# Fitting a nanobody to a bacterial oxidoreductase

The binder covers a patch of helices and adjoining loops on an oxidoreductase from Betaproteobacteria, where tyrosine rings lie among small polar and charged side chains. All structures and binding effects here are computed rather than measured, so they may be mistaken.

Target sequence: MPELTPDNLIRYGRLQADASRRYEPAETDDPASGPPDEPDWVVSLSIWLKARDTLRTRRHPVAILLEPDAEPSDLLENGSRTIDATGIAFIAVNFPTYTDGRGYSIAQILRTHYGWRGELRAVGDVLIDTIHYQARCGFDSFAVKPGHDPVKALHALKTFSHHYQQGYMKPVEPELAGA

Starting nanobody: EVQLVESGGGLVQPGGSLRLSCAASGRTSDIILMAWYRQAPGKGRELVAGILGESGTKYADSVKGRFTISRDNAKNTLYLQMNSLRPEDTAVYYCAAAFDLSGSSNLFAEEAFDYWGQGTLVTVSS

Numbering runs sequentially along each chain, not by an antibody scheme. Of the nanobody's binding loops, CDR1 touches target Y133, CDR2 meets target Y98 and D129, and CDR3 spans target T99, G101, R102, Y104, S105, Q108 and Y133. Each trial is compared with the parent, the best design so far.

## CDR2 and CDR3 among the tyrosines

Binder G56, in CDR2, hydrogen-bonds to target D129 through its backbone. How does G56S alter the interaction?

The predicted interaction is enhanced, and G56S is carried forward. Serine keeps the backbone bond, adds a side-chain hydrogen bond to target D129, and packs against both D129 and Y98. Its small hydroxyl probably suits a carboxylate already held close to the loop.

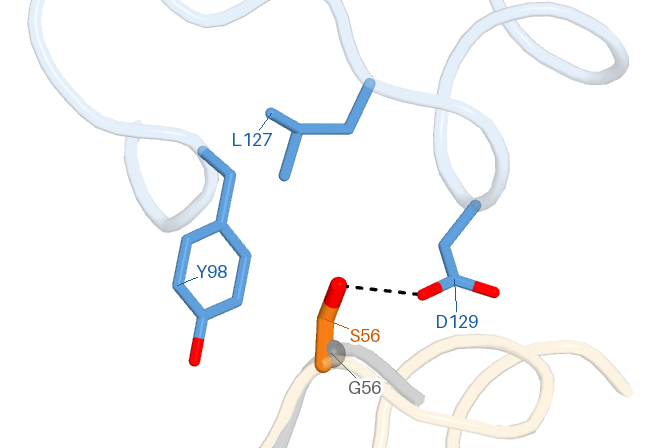
G56S beside target Y98, L127 and D129, with the old residue gray, the new one orange and the target's residues blue. In every panel, a dashed line is a polar contact in that particular model; the discussion ignores those that don't recur across predictions.

Binder L101, in CDR3, rests against target Y104 and Y133, and its backbone hydrogen-bonds to the latter. Does L101W sacrifice binding strength?

Yes, predicted strength falls sharply, so leucine stays. The variant has no reliably modelled pose, but the indole may be too large for the space by the tyrosines.

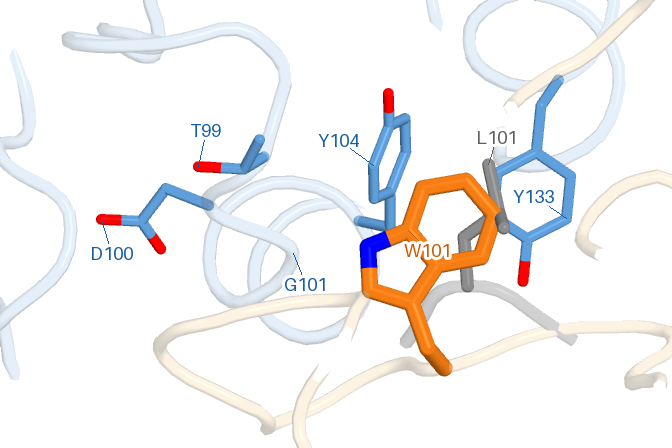
L101W with target T99, G101, Y104 and Y133.

If we introduce L101P, replacing the same leucine against target Y104 and Y133, should we expect the binder to improve?

No, expect no meaningful change; the parent stands. Proline still touches target Y133 but gives up the Y104 contact and the backbone bond. Its rigid ring may compensate by restraining the loop.

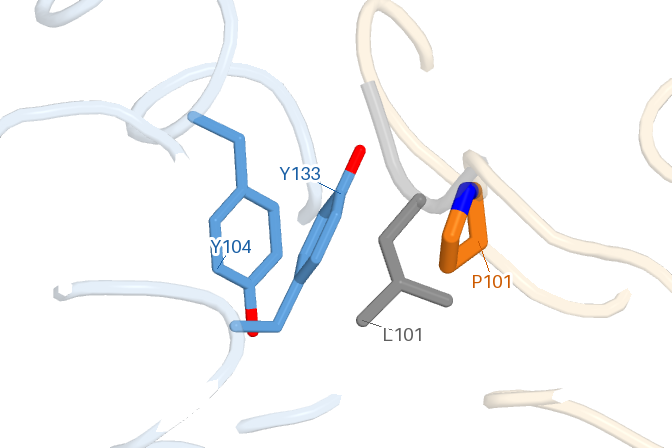
L101P with target Y104 and Y133.

Binder L52, in CDR2, lies against target Y98. How would you characterise the impact of L52H on the bound state?

The modelled bound state is greatly destabilised, and the substitution is dropped. No dependable pose emerges, though a flat, polar imidazole is plausibly a poor replacement for leucine's hydrophobic packing.

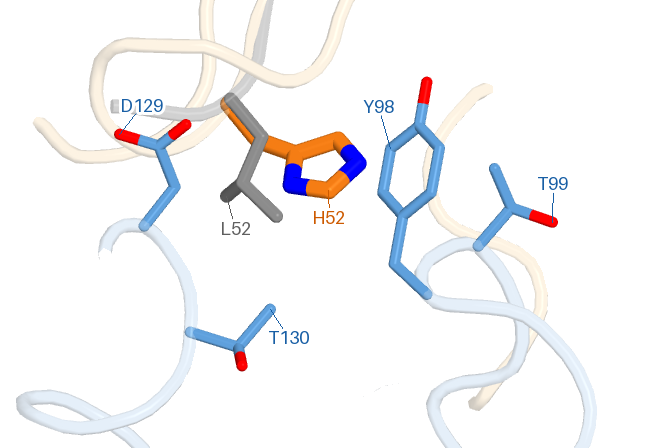
L52H laid onto the parent's pose, with target Y98, T99, D129 and T130.

## Polar contacts at target Y133 and D129

Binder D100, in CDR3, hydrogen-bonds to target Y133. What does D100E do to the interaction?

The computed interaction is enhanced, making G56S/D100E the parent. Glutamate only grazes target Y133 and R136. Binder L107 gains contact with target Y104, while hydrogen bonds disappear between binder S102 and target Q108, and between binder G103 and target G101 and S105. The loop may resettle, but these contacts do not explain the gain.

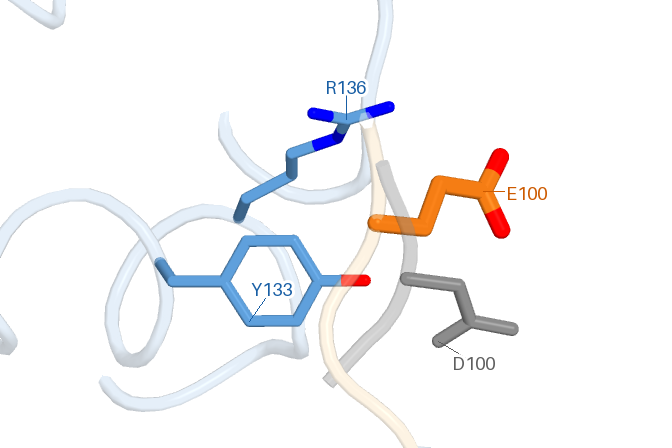
D100E with target Y133 and R136.

Binder S55 hydrogen-bonds to target D129 through backbone and side chain. Does S55K cost binding strength?

No, predicted strength is preserved, though the parent is unchanged. Lysine retains only the backbone bond, and binder E100 gains a salt bridge to target R136. Either the hydroxyl is dispensable or the new bridge may offset its loss.

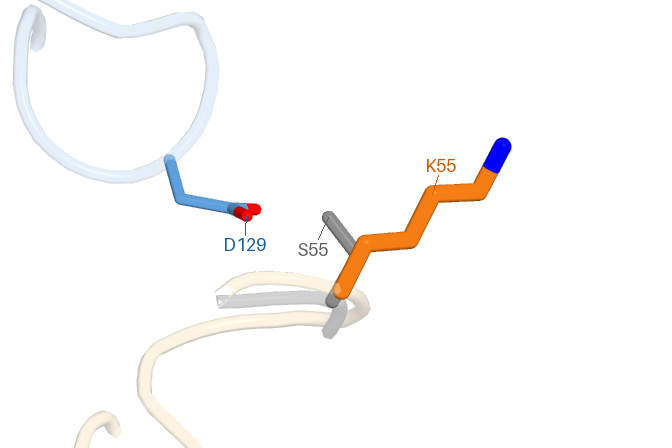
S55K with target D129.

Binder S56 sits against target Y98 and D129 and hydrogen-bonds to the aspartate. Should we expect S56R to improve the binder?

No, expect a decline, so serine stays. Arginine packs against target Y98, L127 and D129 but loses the hydrogen bonds. The backbones of binder E54 and S55 also release that aspartate, and binder L107 leaves target Y104. Despite its complementary charge, the long side chain seems to disturb the loop's fit.

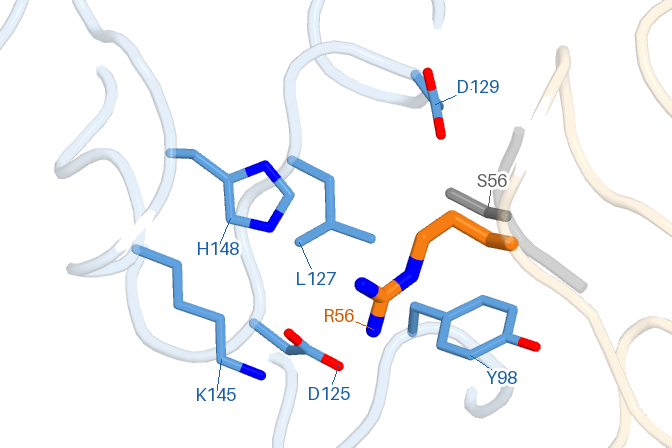
S56R with target Y98, D125, L127 and D129.

## Along CDR3

Binder L101 contacts target Y104 and Y133, with a backbone bond to the latter. What is the impact of L101V on the bound state?

It is predicted to be destabilised, and valine is set aside. Valine reaches both rings but lacks the backbone bond, and binder L107 loses contact with target G101 and Y104. Proline lacks that bond without penalty, so the cause may instead be valine's branching next to the backbone, which could reshape the loop.

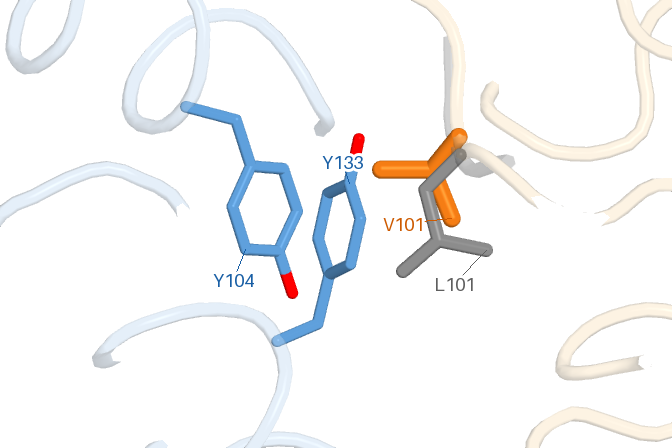
L101V with target Y104 and Y133.

Binder S105 leans on target R102. How does S105Y alter the interaction?

It leaves the predicted interaction essentially unaltered and is not kept. Tyrosine meets the same arginine and finds no new partner, suggesting room for a ring but little reward.

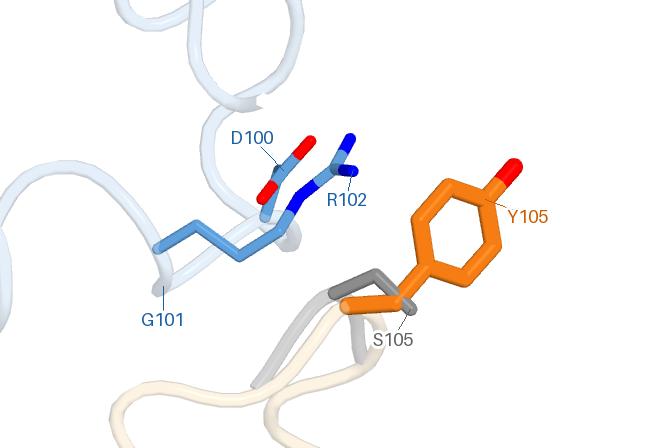
S105Y with target D100, G101 and R102.

Binder L107 touches target T99, G101 and Y104 and shares a backbone-to-backbone hydrogen bond with that threonine. Does L107I sacrifice binding strength?

No, predicted strength improves, and the parent becomes G56S/D100E/L107I. Isoleucine keeps only the bond and packing with target T99, while binder E100 settles against target Y133. Here, branching near the backbone may steady the hydrogen-bonded conformation, although the contacts alone do not establish why it helps.

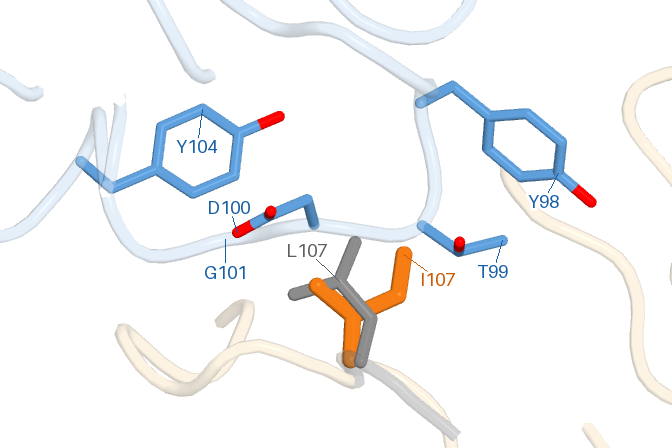
L107I with target Y98, T99, G101 and Y104.

Binder E100 now rests on target Y133. If we introduce E100V, should the binder improve?

No, expect little change; glutamate remains. Valine only brushes the ring, which suggests that neither negative charge nor close packing is essential here.

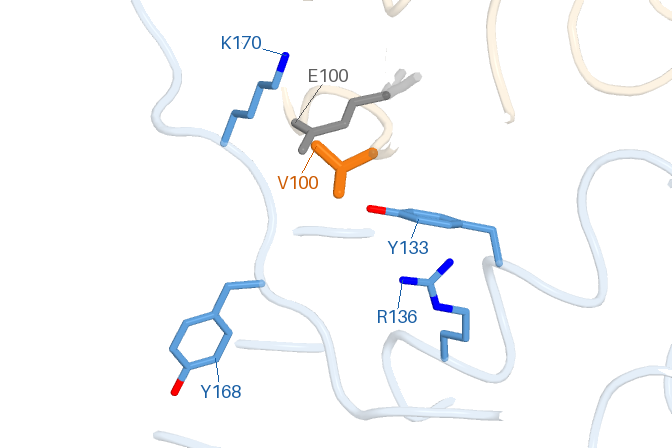
E100V with target Y133, R136, Y168 and K170.

Binder L101 still packs against target Y104 and Y133 and bonds to the latter. How would you characterise the effect of L101F on the bound state?

The computed bound state is strongly destabilised, so the parent stands. Phenylalanine preserves those contacts, while binder E54 loses its backbone bond to target D129. That hardly explains so large a drop, though the bigger ring may push the binder out of its close fit.

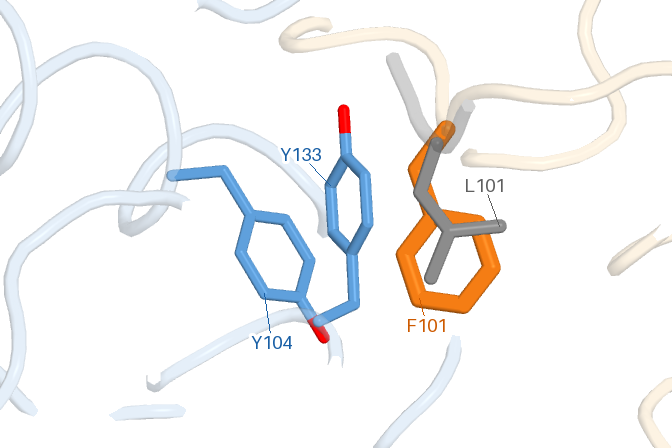
L101F with target Y104 and Y133, the parent laid onto the new pose.

Binder G103 lightly touches target G101, R102 and S105. How does G103W change the interaction?

The modelled interaction is about as strong as before, and glycine stays. Tryptophan spreads over target Y104, S105, Q108 and C137 and hydrogen-bonds to target Y133, where binder E100 trades packing for a hydrogen bond. The extra contacts bring no net benefit, perhaps because replacing glycine strains the loop.

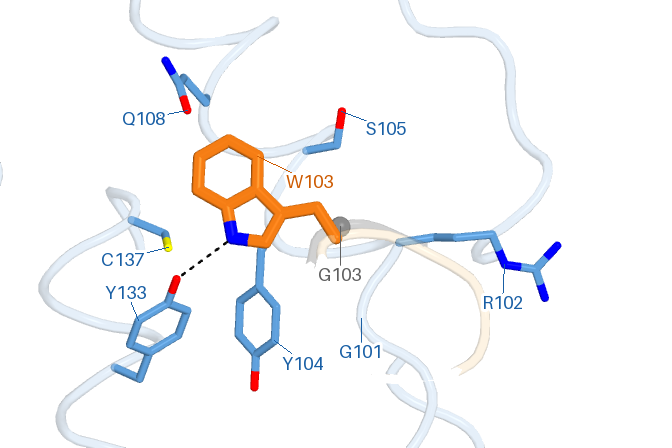
G103W with target Y104, S105, Q108, Y133 and C137.

## Around target D129 and the aromatic surface

Binder E54, in CDR2, hydrogen-bonds to target D129 through its backbone. Does E54L give up binding strength?

No, predicted strength holds, without displacing the parent. Leucine makes the same backbone bond, so the side chain probably matters little.

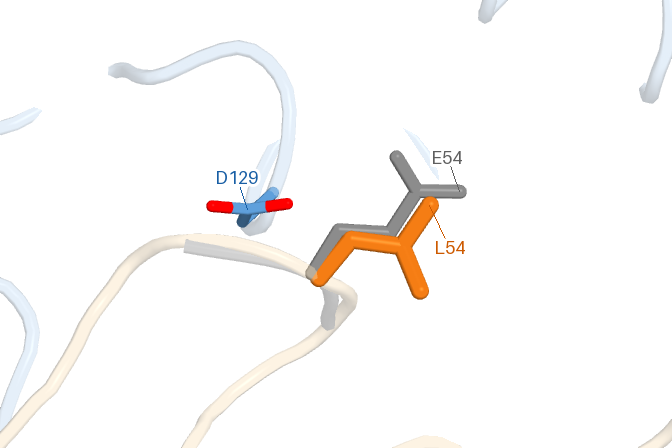
E54L with target D129.

Should we expect improvement from L101R, which replaces the binder leucine lying against target Y104 and Y133?

No, expect a steep decline; leucine is retained. The binder adopts a different pose, with the arginine hydrogen-bonding to target Y12 and the R117 backbone, touching target G118, and forming a salt bridge with target D140 near the like charge of target R111. A long, charged side chain probably fits the original site poorly.

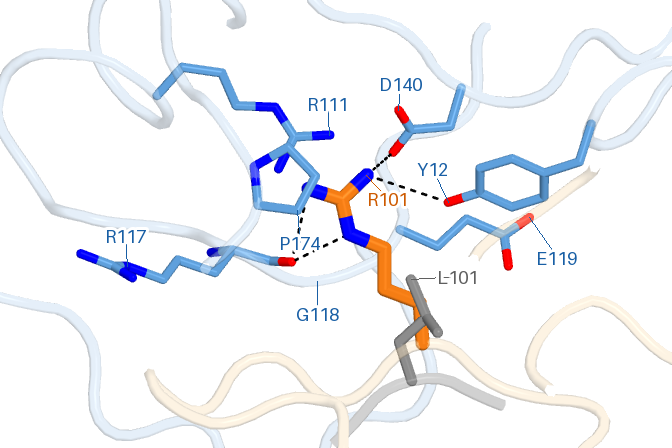
L101R with target Y12, R111, R117, G118 and D140, the parent laid onto the new pose.

With D100E/L107I now in the parent, binder L101 contacts target Y104 and Y133 as before. What impact does L101W have on this bound state?

It is again predicted to be greatly destabilised, and the substitution is discarded. Tryptophan packs against target Y104, T130 and Y133 without the backbone bond. As with phenylalanine, bulk is the likely problem.

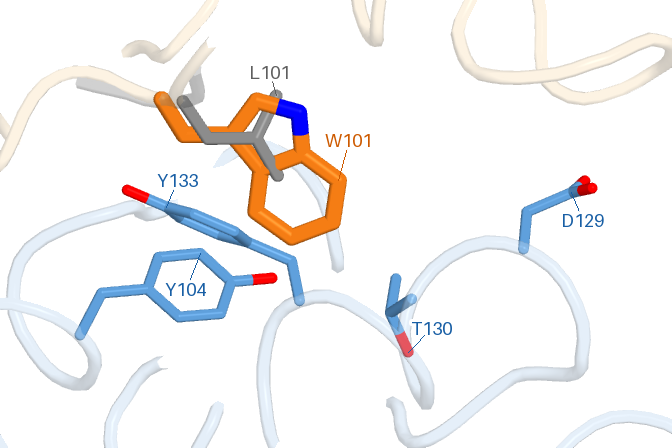
L101W with target Y104, D129, T130 and Y133.

Binder L52 lies against target Y98 and D129 in this parent. How does L52K alter the interaction?

The predicted interaction is severely diminished, and leucine stays. No trustworthy pose is available to inspect. As with histidine, losing nonpolar packing probably outweighs any attraction to the aspartate.

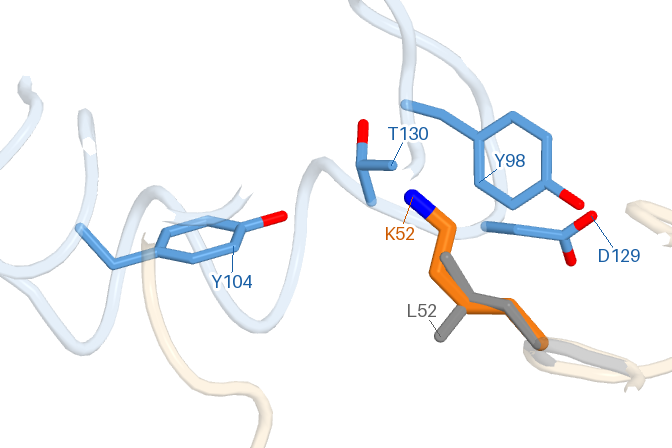
L52K laid onto the parent's pose, with target Y98, Y104, D129 and T130.

## The whole interface

The best design in the series is G56S/D100E/L107I, predicted to bind far better than the start, with a confidently modelled interface.

Its sequence: EVQLVESGGGLVQPGGSLRLSCAASGRTSDIILMAWYRQAPGKGRELVAGILGESSTKYADSVKGRFTISRDNAKNTLYLQMNSLRPEDTAVYYCAAAFELSGSSNIFAEEAFDYWGQGTLVTVSS

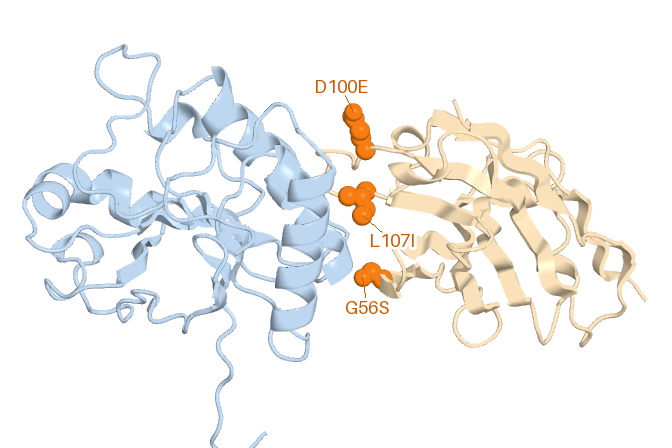
The final complex, with the target pale blue, the binder pale orange and the G56S/D100E/L107I side chains as orange spheres.

In CDR2, the predictions favor a close fit around target Y98 and D129, with backbone hydrogen bonds from binder positions 54 to 57, a small hydroxyl at 56 and leucine at 52. In CDR3, they favor leucine at 101 against target Y104 and Y133, with proline tolerated in the parent where it is tried, and isoleucine at 107 against target T99. At binder position 100, glutamate outperforms aspartate, and valine does about as well as glutamate.

Binder positions 54, 55, 103 and 105 accept the substitutions tried without predicted gain, so added contact alone is a poor guide. The predictions argue against histidine or lysine at binder position 52, arginine at 56, and valine or, above all, bulky aromatics and arginine at 101.